Scientist: The target is a bacterial nicotinamidase-related amidase.

Its sequence is: MSTPQTAEEAYRRGAFGGAQRTGRRPCLVVVDLNLGFTDPASPLSCATDPAVEAVRDLLAAARSAGNPVVYTTIEYDDAAERTAHAFVAKSPNLLLLRPGSRWTRIDSRIAPRPGEPVLTKLFASAFFGTHLNALLTAERCDSVVVVGASTSGCVRATAVDALQHGYSVVVPRDGVADRATDAHQGSLRDLQAKYADVVDLPTALALLGRSPTT

The starting minibinder is: GMEGLYDAALALLEYIEKAVEELDEDNIDEEELREIDDDFDALEKIIKYVERMVERAGGGTKEGKKMKKKIKKMRKRVAKAQKKFERKRRQ

Predicted starting complex, target first:
């Protein structure tokens, strides 16, 4: 049999891309939309403005419906730098993200409300080394909606972990951002094929805010 | 790589220099001072990381010596910015 020509052809031949059950109690997980990633002056910036606008709308929907919202940010003090030395070596610009610096603050356009946790992490996945899974369990969530930056990095890693924990996973394509178009598009393709339902903004809004029907 | 990290350090330094220049000596708050201190600390860590990369790649090479000169110039700018910041924070 011939070698696959494109990723789309390979995934189609392998029957990837099956849909998940629609969740009834989603959590919106906002990954790393701090000023280090959103501010164009930052050496870490991703072109995040369209994603931030979409996340504003998704937050409003989740809050109106009483669905949980959780944020993550990344911080490195000296001990954390040592702990995450291999990860930091891949991108030493992460050392911009000092505890208490403005760069670690969630972008004010999408600011957390009182009662919405902001989890500090050292690594890519929002689940790794945090209590995110305990929070989702306590809230009785059966699904997660993953937004933030970067699509190929922390968003992808978070989506993979969420699926492995048994959640239905939704990625609104308008709510995620990356530095490189090919990395962004390739990651969305892999996510849709293997790990998540990649959806448009209206679909994500309906899930988070309008009606429990799917 | 080493050049990309140096460029990031330079961008942060330029941000700090602007923040220090724009400090209003008559209306400085403690949070703003702390933020600038934190930025200087982050810059120092990034510069040290570049220095370690130079040594690992061969600090005696033509490329290594060139980067060392760029870092030395950058450290002089950091010292100047630090002095200006300290002068302004005294009230």
């Amino acid at each position: 049999m011939s070698t696959p020509q494109t990723a789309e052809e390979a995934y189609r031949r392998g029957a990837f891309g099956g849909a998940q059950r629609t969740g009834r109690r989603p959590c919106l997980v906002v990954v790393d939309l701090n000023l280090g990633f959103t501010d164009p002056a930052s050496p870490l910036s991703c072109a995040t403005d369209p994603a931030v606008e979409a996340v504003r709308d998704l937050l409003a929907a989740a809050r109106s419906a009483g669905n949980p919202v959780v944020y993550t940010t990344i911080e490195y003090d000296d001990a954390a730098e040592r702990t995450a030395h291999a990860f930091v070596a891949k991108s030493p610009n992460l050392l911009l993200l000092r505890p208490g610096s403005r760069w670690t603050r969630i972008d004010s356009r999408i600011a957390p409300r009182p009662g919405e946790p902001v989890l500090t992490k050292l690594f890519a996945s929002a689940f790794f080394g945090t209590h995110l899974n305990a929070l989702l369990t306590a809230e009785r969530c059966d699904s997660v909606v993953v937004v933030g930056a970067s699509t190929s990095g922390c968003v992808r890693a978070t989506a993979v972990d969420a699926l492995q924990h048994g959640y239905s996973v939704v990625v609104p394509r308008d709510g995620v951002a990356d530095r490189a178009t090919d990395a962004h598009q390739g990651s969305l393709r892999d996510l849709q094929a293997k790990y998540a339902d990649v959806v448009d903004l209206p679909t994500a809004l309906a899930l988070l805010g309008r009606s429990p029907t799917t | 790589g080493m050049e990309g990290l140096y460029d990031a350090a330079l961008a942060l330094l330029e941000y700090i220099e602007k923040a220090v220049e724009e400090l209003d000596e008559d209306n400085i708050d403690e949070e703003e001072l702390r933020e600038i201190d934190d930025d200087f600390d982050a810059l120092e860590k990034i510069i040290k990381y570049v220095e370690r990369m130079v040594e690992r790649a061969g600090g005696g090479t033509k490329e290594g010596k060139k980067m060392k000169k760029k870092i030395k110039k950058m450290r002089k700018r950091v010292a100047k910015a630090q002095k200006k910041f300290e002068r302004k924070r005294r009230q």

Colleague: Every structure and outcome here is computed, not measured, with each effect coming from a comparison of predicted interfaces.

Scientist: The first round puts A42V and I46H into the binder's second helix. What happens?

Colleague: The calculation rates the pair about level with the starting design, which stays as the template, the best design so far. Binder A42 only grazes target L95, L96 and R98, while valine settles against L96 and R98. Binder I46 brushes target P92, whereas histidine hydrogen-bonds to N93 and leans on L96. Elsewhere contacts come and go, including the loss of binder D39's hydrogen bond to target W103, so gains and losses may cancel.

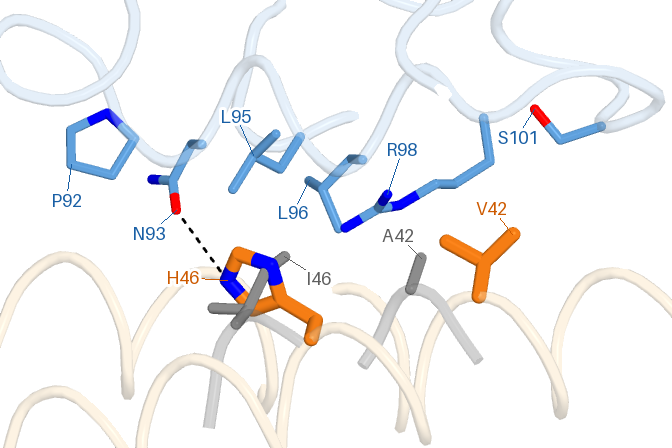
Binder A42V and I46H near target P92, N93, L96 and R98, with old side chains gray, new ones orange and target residues blue. The close-ups each come from a single predicted structure, whose polar contacts are dashed; the discussion ignores those that don't recur across predictions.

Scientist: What about L5F together with A42D?

Colleague: That pair is strongly disfavored by the calculation. Binder L5, in the first helix, rests on target P92 in the template, but the variant cannot be placed reliably. The ring may fit poorly, or aspartate may be costly to bury beside the target's leucines; the effects can't be separated.

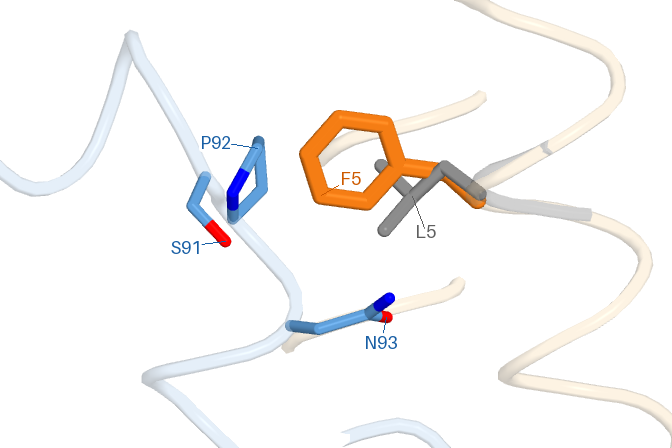
Binder L5F, overlaid on the template's pose, near target S91, P92 and N93.

Scientist: And L5M alone?

Colleague: It underperforms badly in silico. With no dependable placement, I can't say what methionine touches. It is hydrophobic too, so I infer that leucine's branched shape matters against target P92, which would also fit the phenylalanine variant.

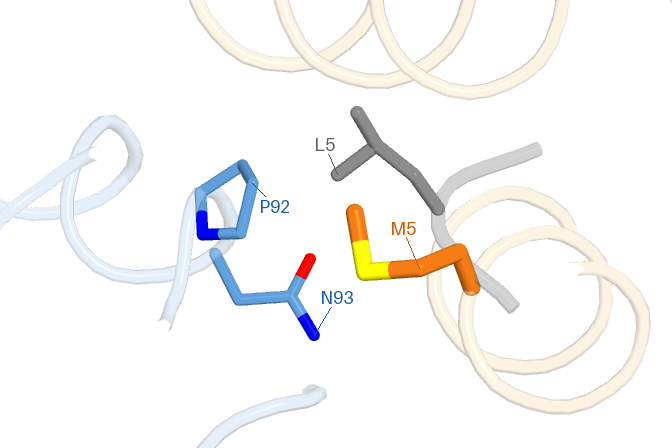
Binder L5M beside target P92 and N93.

Scientist: How does Y49Q fare, in the second helix?

Colleague: The calculation disfavors it heavily. Binder Y49 lies against target P92, and with glutamine the binding mode becomes uncertain. Aromatic rings pair well with proline, and a flexible polar amide probably cannot replace that broad face.

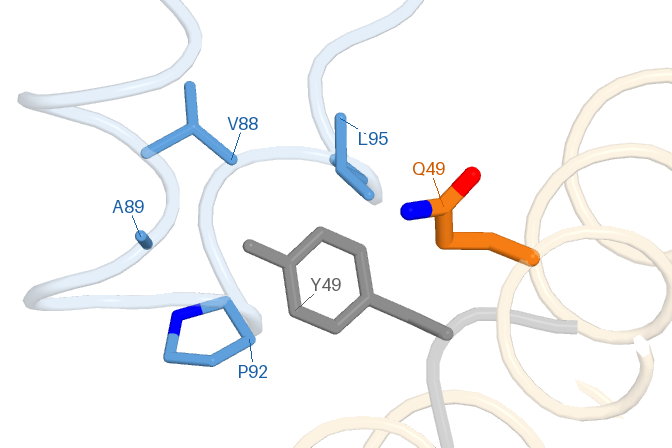
Binder Y49Q with target V88, A89, P92 and L95.

Scientist: The next round combines L12K and I36V.

Colleague: It falls far below the template in silico. Binder L12, in the first helix, meets target L96, while binder I36, in the second, has no lasting target contact. The variant's position is unresolved. A charge in a hydrophobic contact is a plausible cause, though I36V could also disturb the binder's own fold.

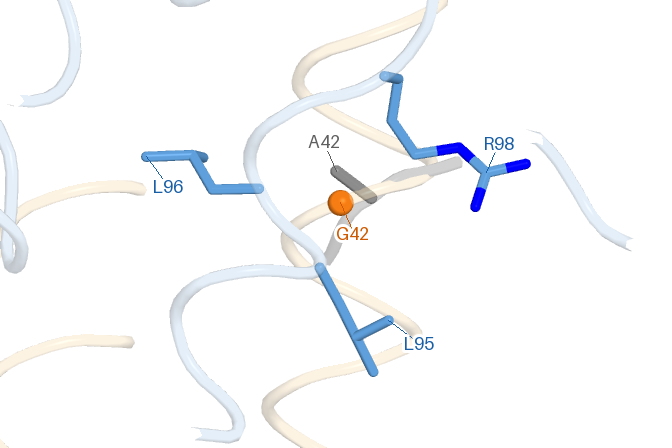
Binder A42G near target L95, L96 and R98.

Scientist: Staying with position 42, how does A42G alone compare with the template?

Colleague: It is plainly disfavored by the calculation. Alanine's light touch on target L95, L96 and R98 gives way to an uncertain arrangement. Glycine removes the methyl group and tends to loosen helices, and either could matter. In the series, this round comes just before L12K with I36V, and both are compared with the starting design.

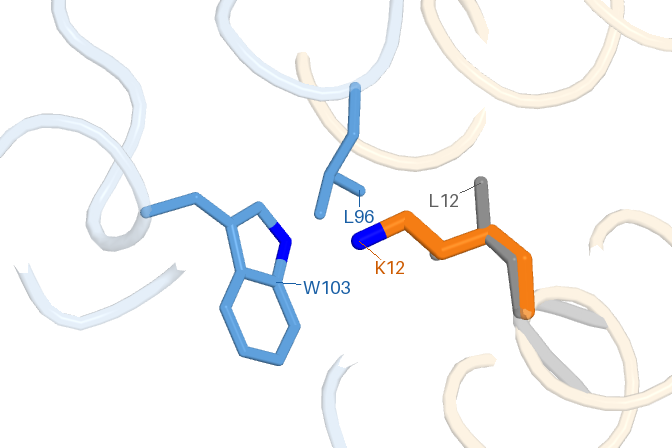
Binder L12K, overlaid on the template's pose, near target L96 and W103.

Scientist: What does D39E do?

Colleague: It makes no real difference in silico, so the template stays. Binder D39, in the second helix, forms a salt bridge with target R102 and a hydrogen bond to W103. The longer glutamate keeps the hydrogen bond but gives up the bridge, suggesting that this particular bridge is dispensable.

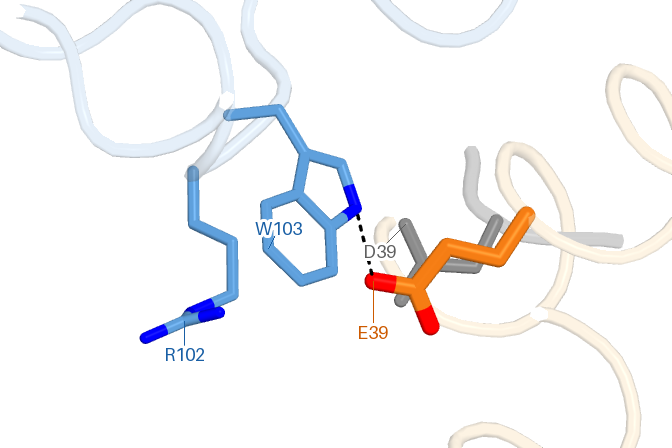
Binder D39E beside target R102 and W103.

Scientist: And D39S with A42L?

Colleague: Together they underperform by a wide margin. No trustworthy complex emerges. Serine lacks the charge and perhaps the reach that binder D39 offers target R102 and W103, while leucine may crowd target L95, L96 and R98. Either substitution could be responsible.

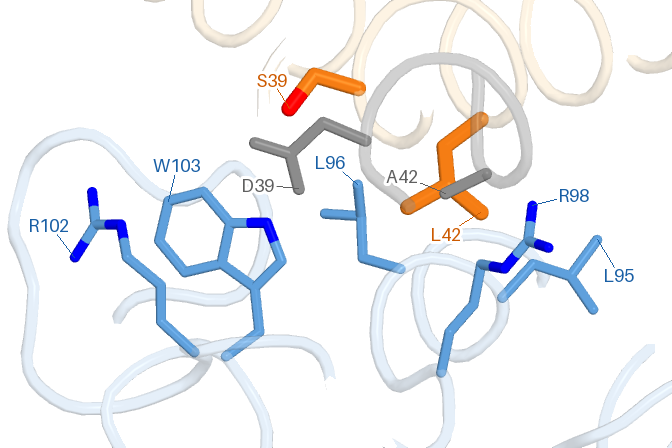
Binder A42L and D39S with target L95, L96, R98, R102 and W103.

Scientist: What if A42G comes with E63A?

Colleague: The calculation disfavors that sharply, more than A42G alone. Again the binder has no reliable placement. Its E63 sits in the third helix without a steady target partner, so the contacts don't explain the extra loss.

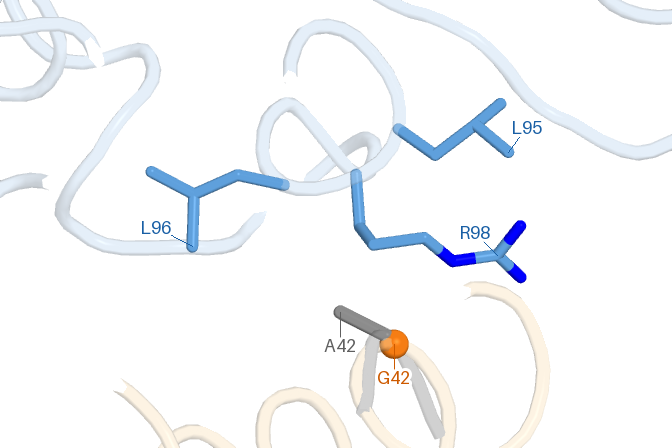
Binder A42G, overlaid on the template's pose, near target L95, L96 and R98.

Scientist: How about L12S and E31W?

Colleague: This variant greatly underperforms in silico. In the template, binder L12 touches target L96, and binder E31, in the second helix, forms a salt bridge with target R105. The new geometry is uncertain, but the substitutions remove both a hydrophobic side chain and a complementary charge, and either loss might hurt.

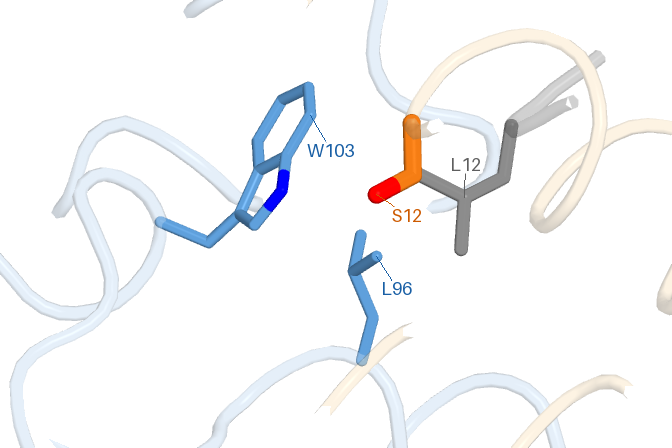
Binder L12S near target L96 and W103.

Scientist: Next is A8E with Y49R.

Colleague: They are strongly disfavored by the calculation. Binder A8, in the first helix, sits against target P43, as binder Y49 does against target P92. The variant has no convincing docked position. Charged side chains presumably suit these proline surfaces poorly, though I can't apportion the blame.

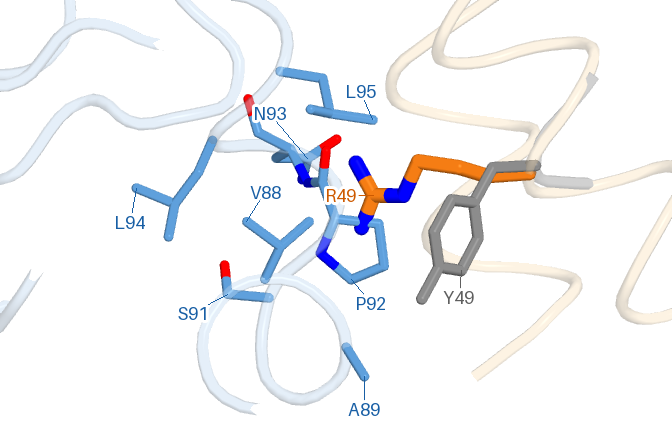
Binder Y49R, overlaid on the template's pose, near target V88, A89, P92 and L95.

Scientist: What does A42Q do by itself?

Colleague: It trails the template badly in silico. Where alanine skims target L95, L96 and R98, glutamine leaves the complex poorly defined. The site seems to suit a compact nonpolar group: valine is tolerated alongside I46H, while the variants with glycine, aspartate, leucine or glutamine all lose ground.

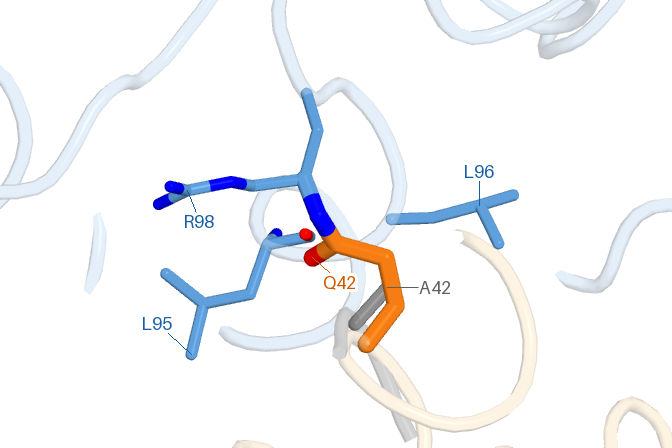
Binder A42Q beside target L95, L96 and R98.

Scientist: And A8F?

Colleague: It outperforms the template by a large margin in silico and replaces it. Binder A8 reaches only target P43, whereas phenylalanine keeps that contact and extends to L44, N93 and L96. The ring appears to fill a largely hydrophobic space between a target loop and a target helix that a methyl group cannot span. As the only substitution, it earns the credit.

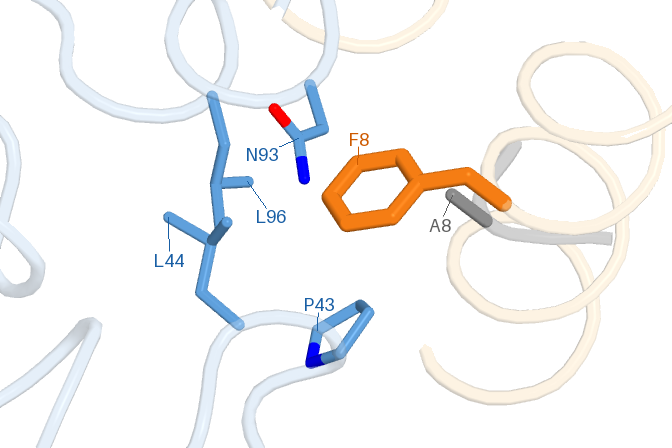
Binder A8F among target P43, L44, N93 and L96.

Scientist: On the template carrying F8, what do E35D and D38A do?

Colleague: The calculation favors them, and both are carried forward. In the second helix, binder E35 lies against target R102 and, in the starting design, forms salt bridges with R102 and R105. The shorter aspartate still touches R102 and bridges to R105, but has a hydrogen bond to the R102 backbone in place of the other bridge. Binder position 38 contacts target S101 as either aspartate or alanine. Alanine may steady the helix or avoid partly burying a charge, but neither substitution is isolated.

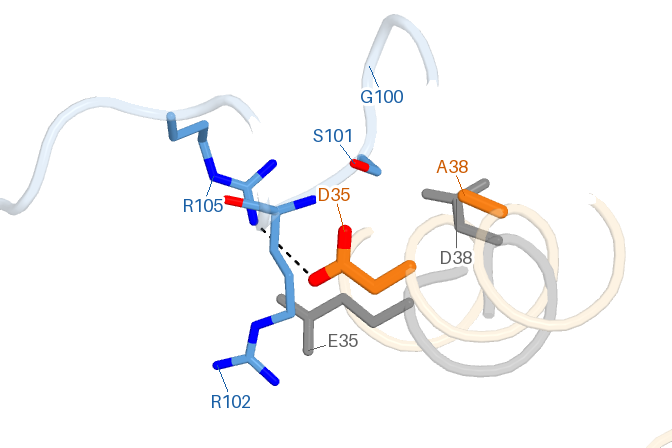
Binder E35D and D38A with target G100, S101, R102 and R105.

Scientist: What comes of D39M and Y49Q on that template?

Colleague: They underperform in silico, and neither is kept. Methionine replaces binder D39's hydrogen bond to target W103 with a nonpolar contact. Binder Y49 now covers target V88, A89, P92 and L95, of which glutamine retains only P92. Binder D35 also loses its bridge to target R105, despite new contacts elsewhere with target S101 and E81. The reduced hydrophobic coverage fits the earlier Y49Q result, although D39M may contribute.

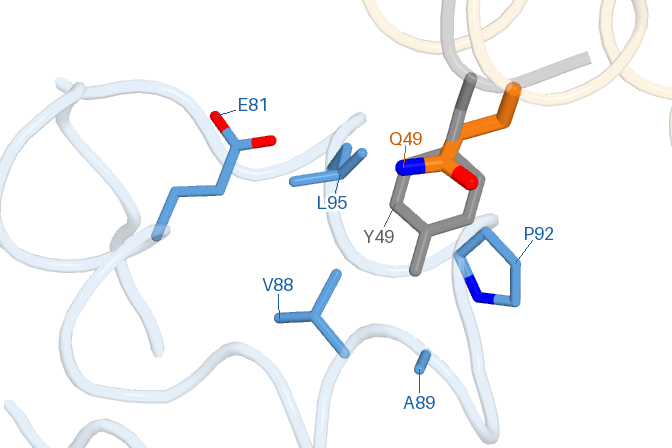
Binder Y49Q near target E81, V88, A89, P92 and L95.

Scientist: And L12V with D35E?

Colleague: That pair is favored by the calculation and becomes the template. Binder L12 contacts target L96, while valine meets both P43 and L96, staying hydrophobic where lysine and serine do not. Restoring binder E35 gives up the backbone hydrogen bond to target R102 but preserves the contact with that residue and the bridge to R105. Binder Y15 loses its hydrogen bond to target R102, and binder D41 its salt bridge with target R98. A better nonpolar fit may outweigh those losses, but the gain belongs to the pair.

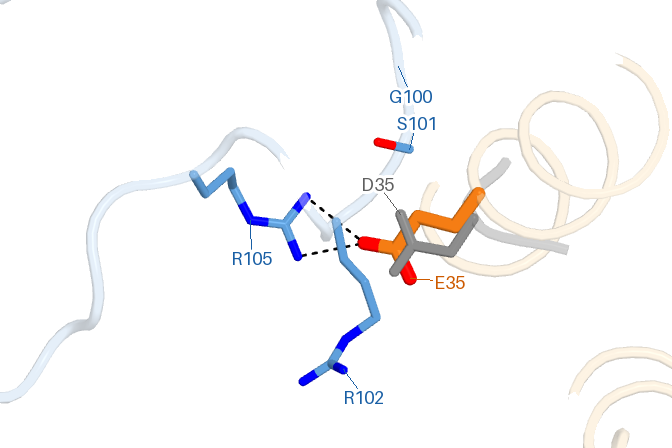
Binder D35E beside target G100, S101, R102 and R105.

Scientist: Which design is best overall?

Colleague: That last template, which differs from the start by A8F, L12V and D38A. It far outperforms the start in silico, and its interface is predicted with confidence.

Its sequence is: GMEGLYDFALAVLEYIEKAVEELDEDNIDEEELREIDADFDALEKIIKYVERMVERAGGGTKEGKKMKKKIKKMRKRVAKAQKKFERKRRQ

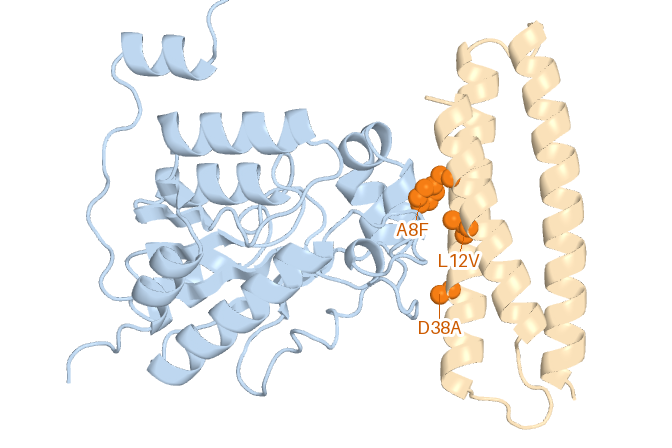
The whole final complex, with the target pale blue, the binder pale orange and side chains that differ from the start as orange spheres.

Scientist: So what does this target want from a binder?

Colleague: The predictions favor a hydrophobic center with polar partners along its edge. On the binder's first helix, that means an aromatic F8 spanning target P43, L44, N93 and L96, leucine at position 5 against target P92 and N93, and a branched hydrophobic residue such as V12 against target P43 and L96. Binder A11 adds contact with target P43, and binder Y15 with target A41 and W103.

On the second helix, they favor the ring of binder Y49 across target V88, A89, P92 and L95. Small side chains sit where the chains come close: binder A42 by target L96 and R98, and binder A38 by target G100 and S101. Binder E31 and E35 pair with target R105, an acidic residue at binder position 39 hydrogen-bonds to target W103, and binder K45 meets target D78 and E81.

The clearest things to avoid in the binder are methionine at 5, glutamine at 49, and glycine or glutamine at 42. Charged or polar residues at 8 and 12 also look unfavorable, though that evidence comes only from paired substitutions.